# Nanobody design review: a VapC family toxin from Anabaena

A phenylalanine on one of the target's helices marks this site, with side chains from both CDR1 and CDR2 of the starting nanobody gathered around its ring. The target is a VapC family toxin of a type II toxin-antitoxin system from an unclassified Anabaena.

Target sequence: MKSEIIIDTSPLVAFIDKSDNFHEWTVEKWKNSRPPLFTCEAVIAESGFLLQNVHGGESAILSLLEAEVIKIPFNLSEEVTVIKQLMQQYQFPCL

Starting nanobody: QVQLVESGGGLVQPGRSLRLSCAASGYTGTPFRMAWYRQAPGKQRELVASILILGYTDYADSVKGRFTISRDNGKNTVYLQMNSLKPEDTAVYYCNVEQSDYWGQGTQVTVSS

Modelled complex:
Amino acid sequence: MKSEIIIDTSPLVAFIDKSDNFHEWTVEKWKNSRPPLFTCEAVIAESGFLLQNVHGGESAILSLLEAEVIKIPFNLSEEVTVIKQLMQQYQFPCL
Amino acid sequence: QVQLVESGGGLVQPGRSLRLSCAASGYTGTPFRMAWYRQAPGKQRELVASILILGYTDYADSVKGRFTISRDNGKNTVYLQMNSLKPEDTAVYYCNVEQSDYWGQGTQVTVSS
């Protein structure tokens, strides 16, 4: 599958936090996905805040970024479509 | 280019254990998903177990409680500890990374008296 997948805060938190009500569903959906999953800095910051009391939560976010499982688009010429979708979906600049 | 090298198979008696390993060389970064599949003669290749980068595992019903998948992210290596082996576990076992089209030779596991 070649389409870009864009994630927001809820799926990211649900993936990392084993106690989230949607954890098992989110893991099931992500296990067959093909990284990277695209997001923005605002989502990363919000997820970090929501995960501050989850053991290993911030470390997991960083691990996902380091492994490029999740990615904030940087190359404007190659990622314009994804960036436009993120800006539209969140109604505020992710840059 | 990515290469997958499975090892650890063999001929064992029912009830015994084997430990499979698979190193993914040439892969850049840490794979999100690693998995073991198996294929018995005349059957379709089937998923045995999978493990995600944060350690979340999933198992086929036929092996749950007997097999344990694990990974070493520093080495891009996945393992399958197979306990209480049964004749129906006889198959060629393959590892896979990211649900890719890359497959190794596999490693034969034969469980027989």

Residues are numbered sequentially along each chain, not by an antibody scheme. The phenylalanine is target F15, and the site extends from its largely nonpolar surroundings to a polar stretch at target K31, N32 and R34. Every structure and every effect on binding here is a computed prediction, not a measurement.

1. The first trial is L54Y in CDR2, where the binder's leucine rests against target F15, A60 and L64. Predicted binding is far weaker than for the starting design, which remains the reference, meaning the best design so far. The variant cannot be placed reliably on the target, possibly because a tyrosine ring is too bulky for this spot.

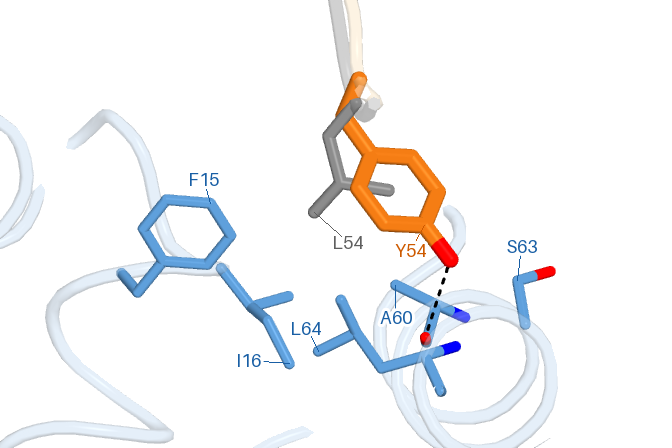
L54Y, with the old side chain in gray, the new one in orange, and target F15, I16, A60, S63 and L64 in blue. Each close-up shows one of several predicted models, with close polar atoms joined by dashes; the text goes by what most predictions agree on, which may be fewer bonds.

2. Q99V replaces a CDR3 glutamine that hydrogen bonds to target N32. The design ranks better and becomes the reference, so later trials carry V99. Valine lies against N32 without the hydrogen bond, and binder D101 gains a salt bridge to target R34. A compact, branched residue may help the loop settle against this edge of the site.

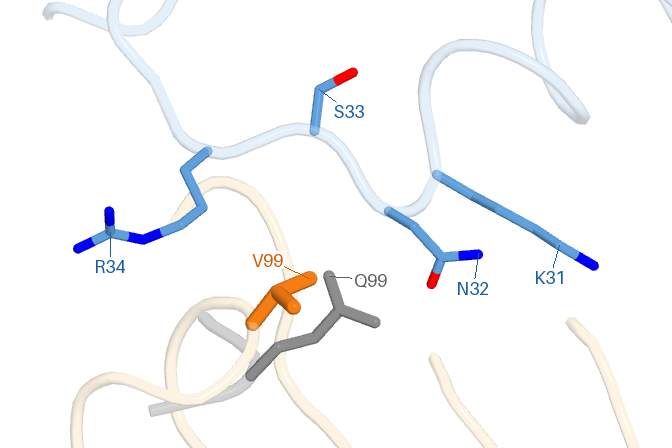
Q99V beside target K31, N32, S33 and R34.

3. R33Y changes a CDR1 arginine that donates a hydrogen bond to the backbone of target K31. The variant ranks far lower than the reference. No dependable binding mode emerges, which suggests that a rigid ring cannot stand in for the long, flexible arginine.

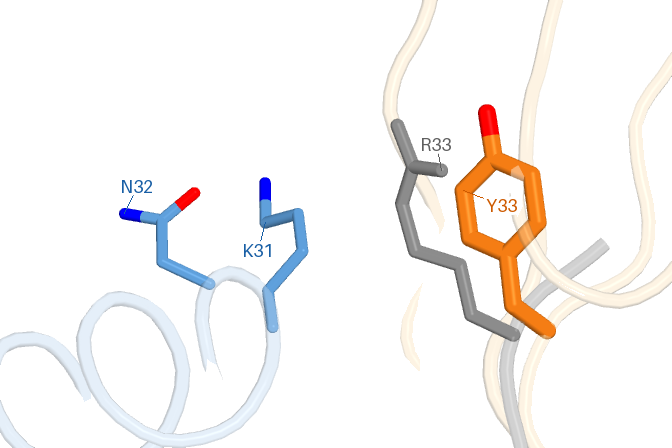
R33Y near target K31 and N32.

4. L54A trims the binder leucine that meets target F15, A60 and L64 down to a methyl group. The modelled interaction gets much weaker, and the nanobody's placement becomes uncertain. Alanine probably leaves too much of this hydrophobic patch uncovered.

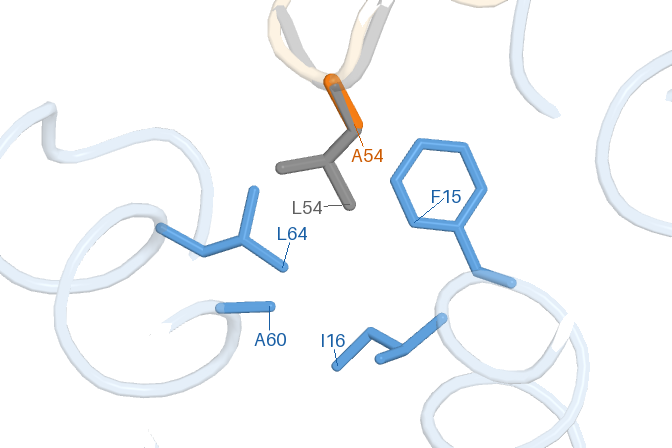
L54A, overlaid on the reference pose, with target F15, I16, A60 and L64.

5. Y56F removes the hydroxyl from a CDR2 tyrosine that hydrogen bonds to the backbone of target F15 and I16 and nestles among F15, K18, H23 and V27. Predicted binding is reduced. Phenylalanine keeps the same packing partners but cannot make the hydrogen bonds, so their loss is the likely cost.

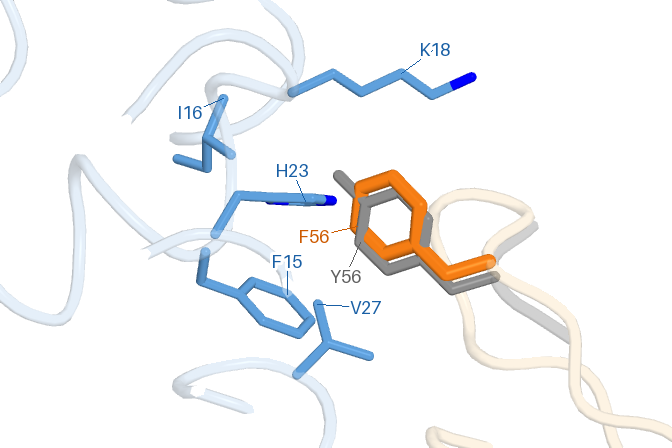
Y56F among target F15, I16, K18, H23 and V27.

6. L54M puts an unbranched hydrophobic chain in place of the leucine touching target F15, A60 and L64. This design ranks far worse. Methionine still reaches F15 and A60 but loses L64, and binder Y56 loses its hydrogen bond to the target I16 backbone. Shape appears to matter as well as hydrophobicity, and a poor fit here may shift the nearby tyrosine.

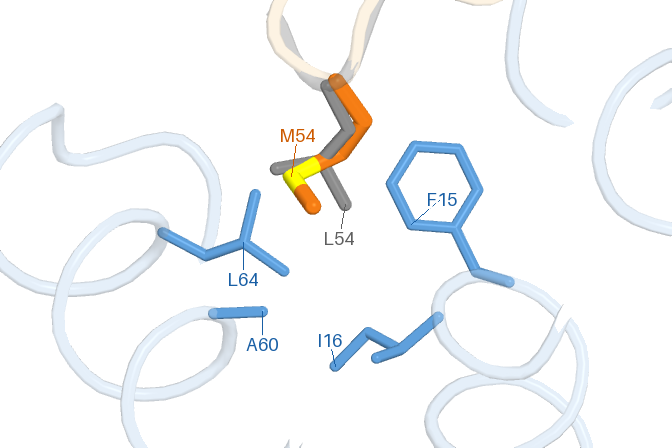
L54M against target F15, I16, A60 and L64.

7. T30N alters a CDR1 threonine that only grazes target A67. Predicted binding is weaker. Asparagine makes equally slight contact with A67, so the contacts do not explain the result.

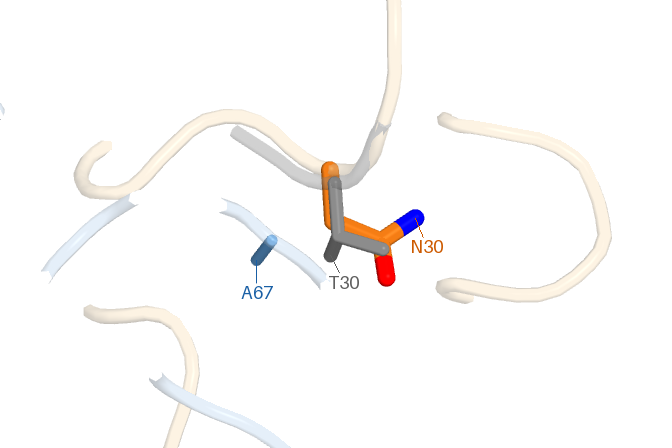
T30N next to target A67.

8. L54R introduces a positive charge where the binder's leucine sits on target F15, A60 and L64. The variant ranks much lower and has no trustworthy pose. Arginine is probably too long for the space, and its charge would be costly to bury among nonpolar side chains.

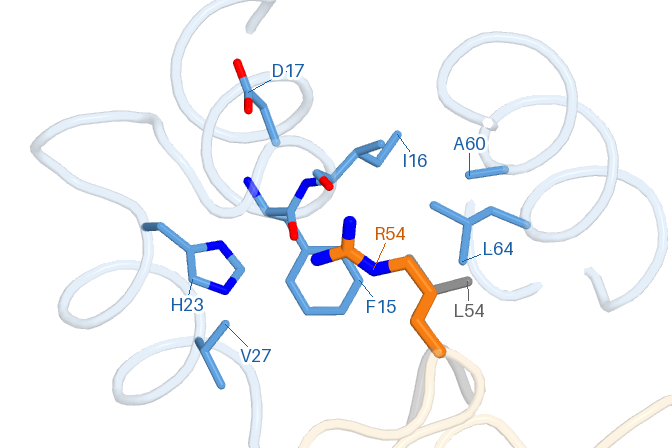
L54R, superimposed on the reference pose, with target residues including F15, I16, A60 and L64.

9. L54V shortens the same leucine, the partner of target F15, A60 and L64, by one carbon. Predicted binding is greatly reduced, and the arrangement of the complex is left in doubt. Valine branches closer to the backbone and likely cannot span the patch as leucine does.

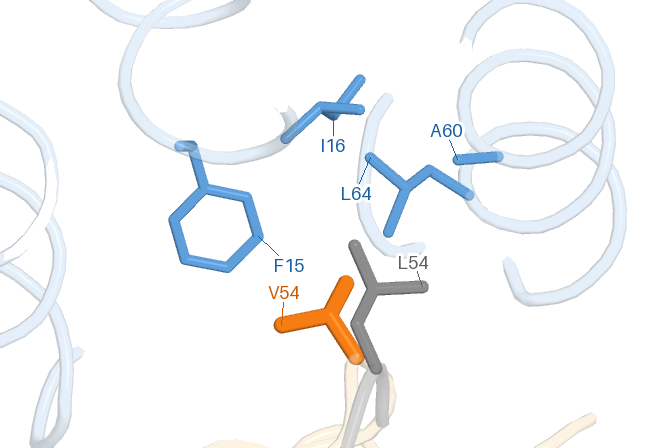
L54V facing target F15, I16, A60 and L64.

10. R33T substitutes a short polar residue for the arginine that bonds to the target K31 backbone. The modelled interaction gets far weaker. Threonine hardly reaches K31, while in CDR3 V99 loses its contact with target N32 and D101 its salt bridge to target R34. The arginine may therefore also help hold CDR3 against the target.

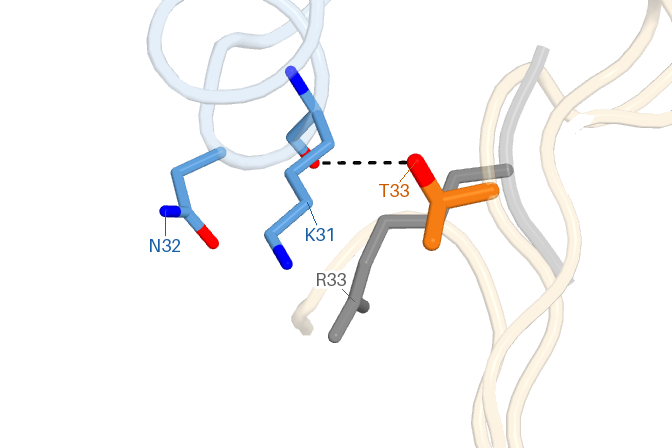
R33T alongside target K31 and N32.

11. R33W places a large aromatic ring where arginine reaches to the backbone of target K31. It ranks far worse than the reference, with no convincing docked position. As with tyrosine, bulk seems a poor substitute for a slender, charged chain.

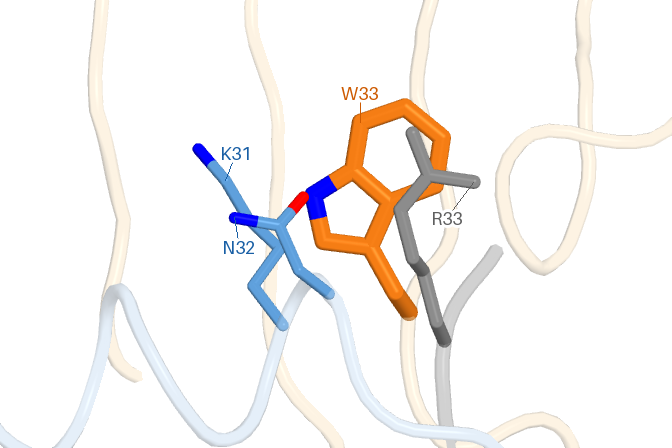
R33W with target K31 and N32.

12. Y56R exchanges the tyrosine that bonds to the target F15 and I16 backbone and contacts F15, K18, H23 and V27. Predicted binding is much weaker, and no reliable complex results. Arginine can donate hydrogen bonds, but it lacks the aromatic ring and may be repelled by target K18.

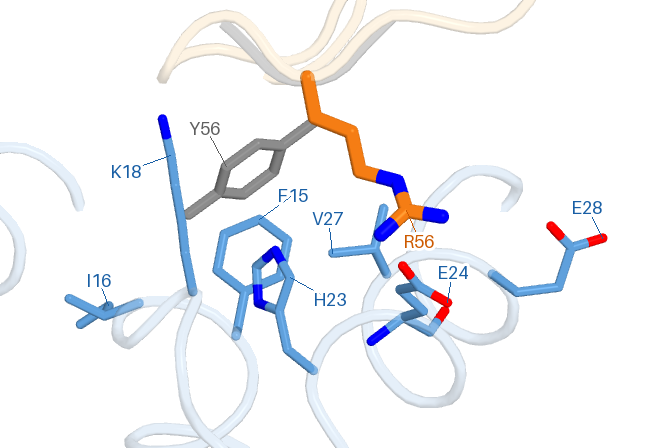
Y56R, laid onto the reference pose, with target residues including F15, I16, K18, H23 and V27.

13. Y56T keeps a hydroxyl but removes the ring that lies among target F15, K18, H23 and V27. The design ranks far lower, and its position on the target is unresolved. Threonine is presumably too short either to fill the space or to bring its hydroxyl to the target backbone.

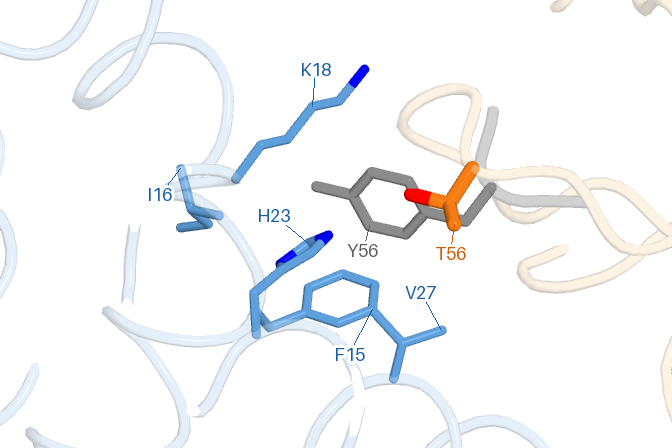
Y56T surrounded by target F15, I16, K18, H23 and V27.

14. R33N offers a small, neutral amide in place of the arginine that hydrogen bonds to the target K31 backbone. Predicted binding is sharply reduced, and the variant finds no well-defined pose. Taken with the other mutations here, this points to a need for arginine's reach, its charge or both.

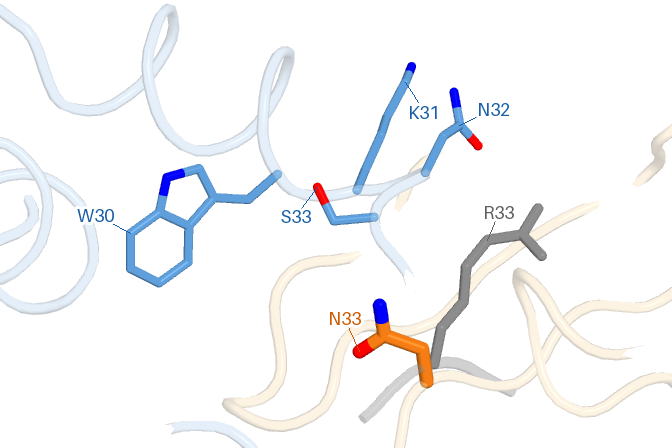
R33N, overlaid on the reference pose, with target W30, K31, N32 and S33.

15. D101T removes the CDR3 carboxylate that forms a salt bridge with target R34. Predicted binding is essentially unchanged, and the reference keeps D101. Threonine only brushes R34, so the bridge appears to add little, perhaps because water competes for both charges. It is thus unlikely to be the main source of the gain from Q99V.

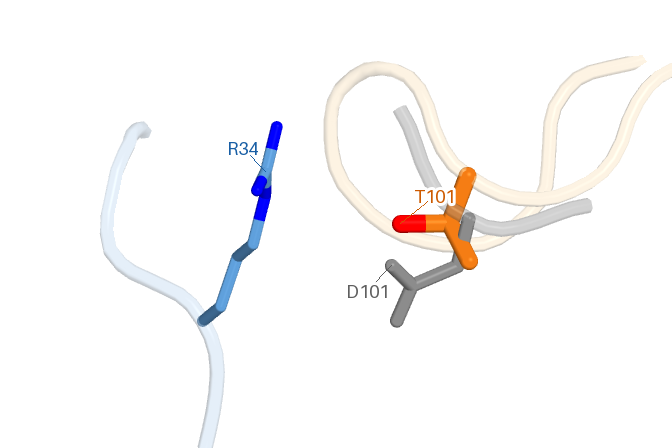
D101T opposite target R34.

16. F32L replaces a CDR1 phenylalanine that contacts target F15, W30, P35 and V69. The modelled interaction gets stronger, and this design becomes the reference. Leucine gives up F15 but keeps W30, P35 and V69. Binder T30 gains a backbone-to-backbone hydrogen bond with target A67, and binder R33 now leans on target K31 instead of bonding to its backbone. The smaller side chain may let CDR1 seat more closely, and that particular R33 hydrogen bond seems dispensable.

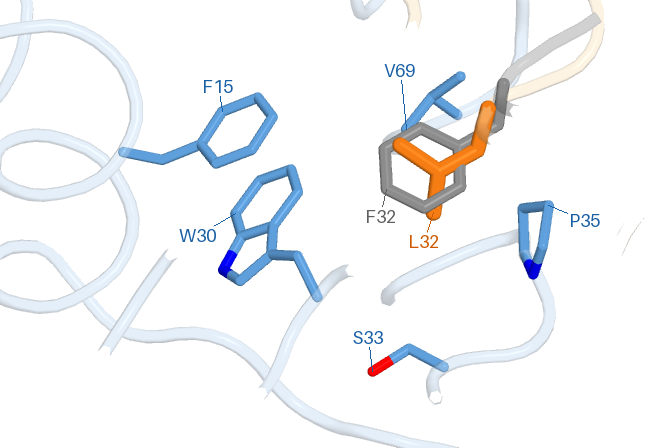
F32L among target F15, W30, S33, P35 and V69.

The best design overall is F32L+Q99V, which ranks far better than the starting nanobody and has a confidently predicted interface.

Final nanobody: QVQLVESGGGLVQPGRSLRLSCAASGYTGTPLRMAWYRQAPGKQRELVASILILGYTDYADSVKGRFTISRDNGKNTVYLQMNSLKPEDTAVYYCNVEVSDYWGQGTQVTVSS

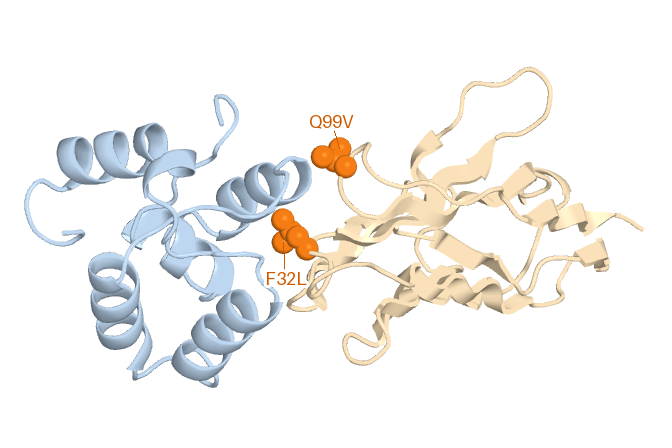
The whole final complex, with the target in pale blue, the binder in pale orange and the mutated side chains L32 and V99 as orange spheres.

The predictions favor a binder anchored on target F15 through CDR2. Binder position 54 calls for leucine, which in the final design fits against target F15, I16, A60 and L64. The smaller, unbranched, aromatic and charged replacements tried all rank far worse. Position 56 calls for tyrosine, with its ring among target F15, K18, H23 and V27 and its hydroxyl on the F15 backbone. Losing the hydroxyl weakens predicted binding, and losing the ring weakens it much more. Binder L52 also contacts target F15 and K31, and binder D58 forms a salt bridge with K31, but neither is tested here.

In CDR1, the predictions favor arginine at 33, reaching to target K31, and leucine over phenylalanine at 32, against target W30, P35 and V69. Threonine is preferred to asparagine at 30. In CDR3, valine is preferred to glutamine at 99, beside target N32, while 101 accepts either aspartate or threonine. The changes to avoid are a different shape or a charge at 54, loss of the ring or hydroxyl at 56, and aromatic or short polar residues at 33.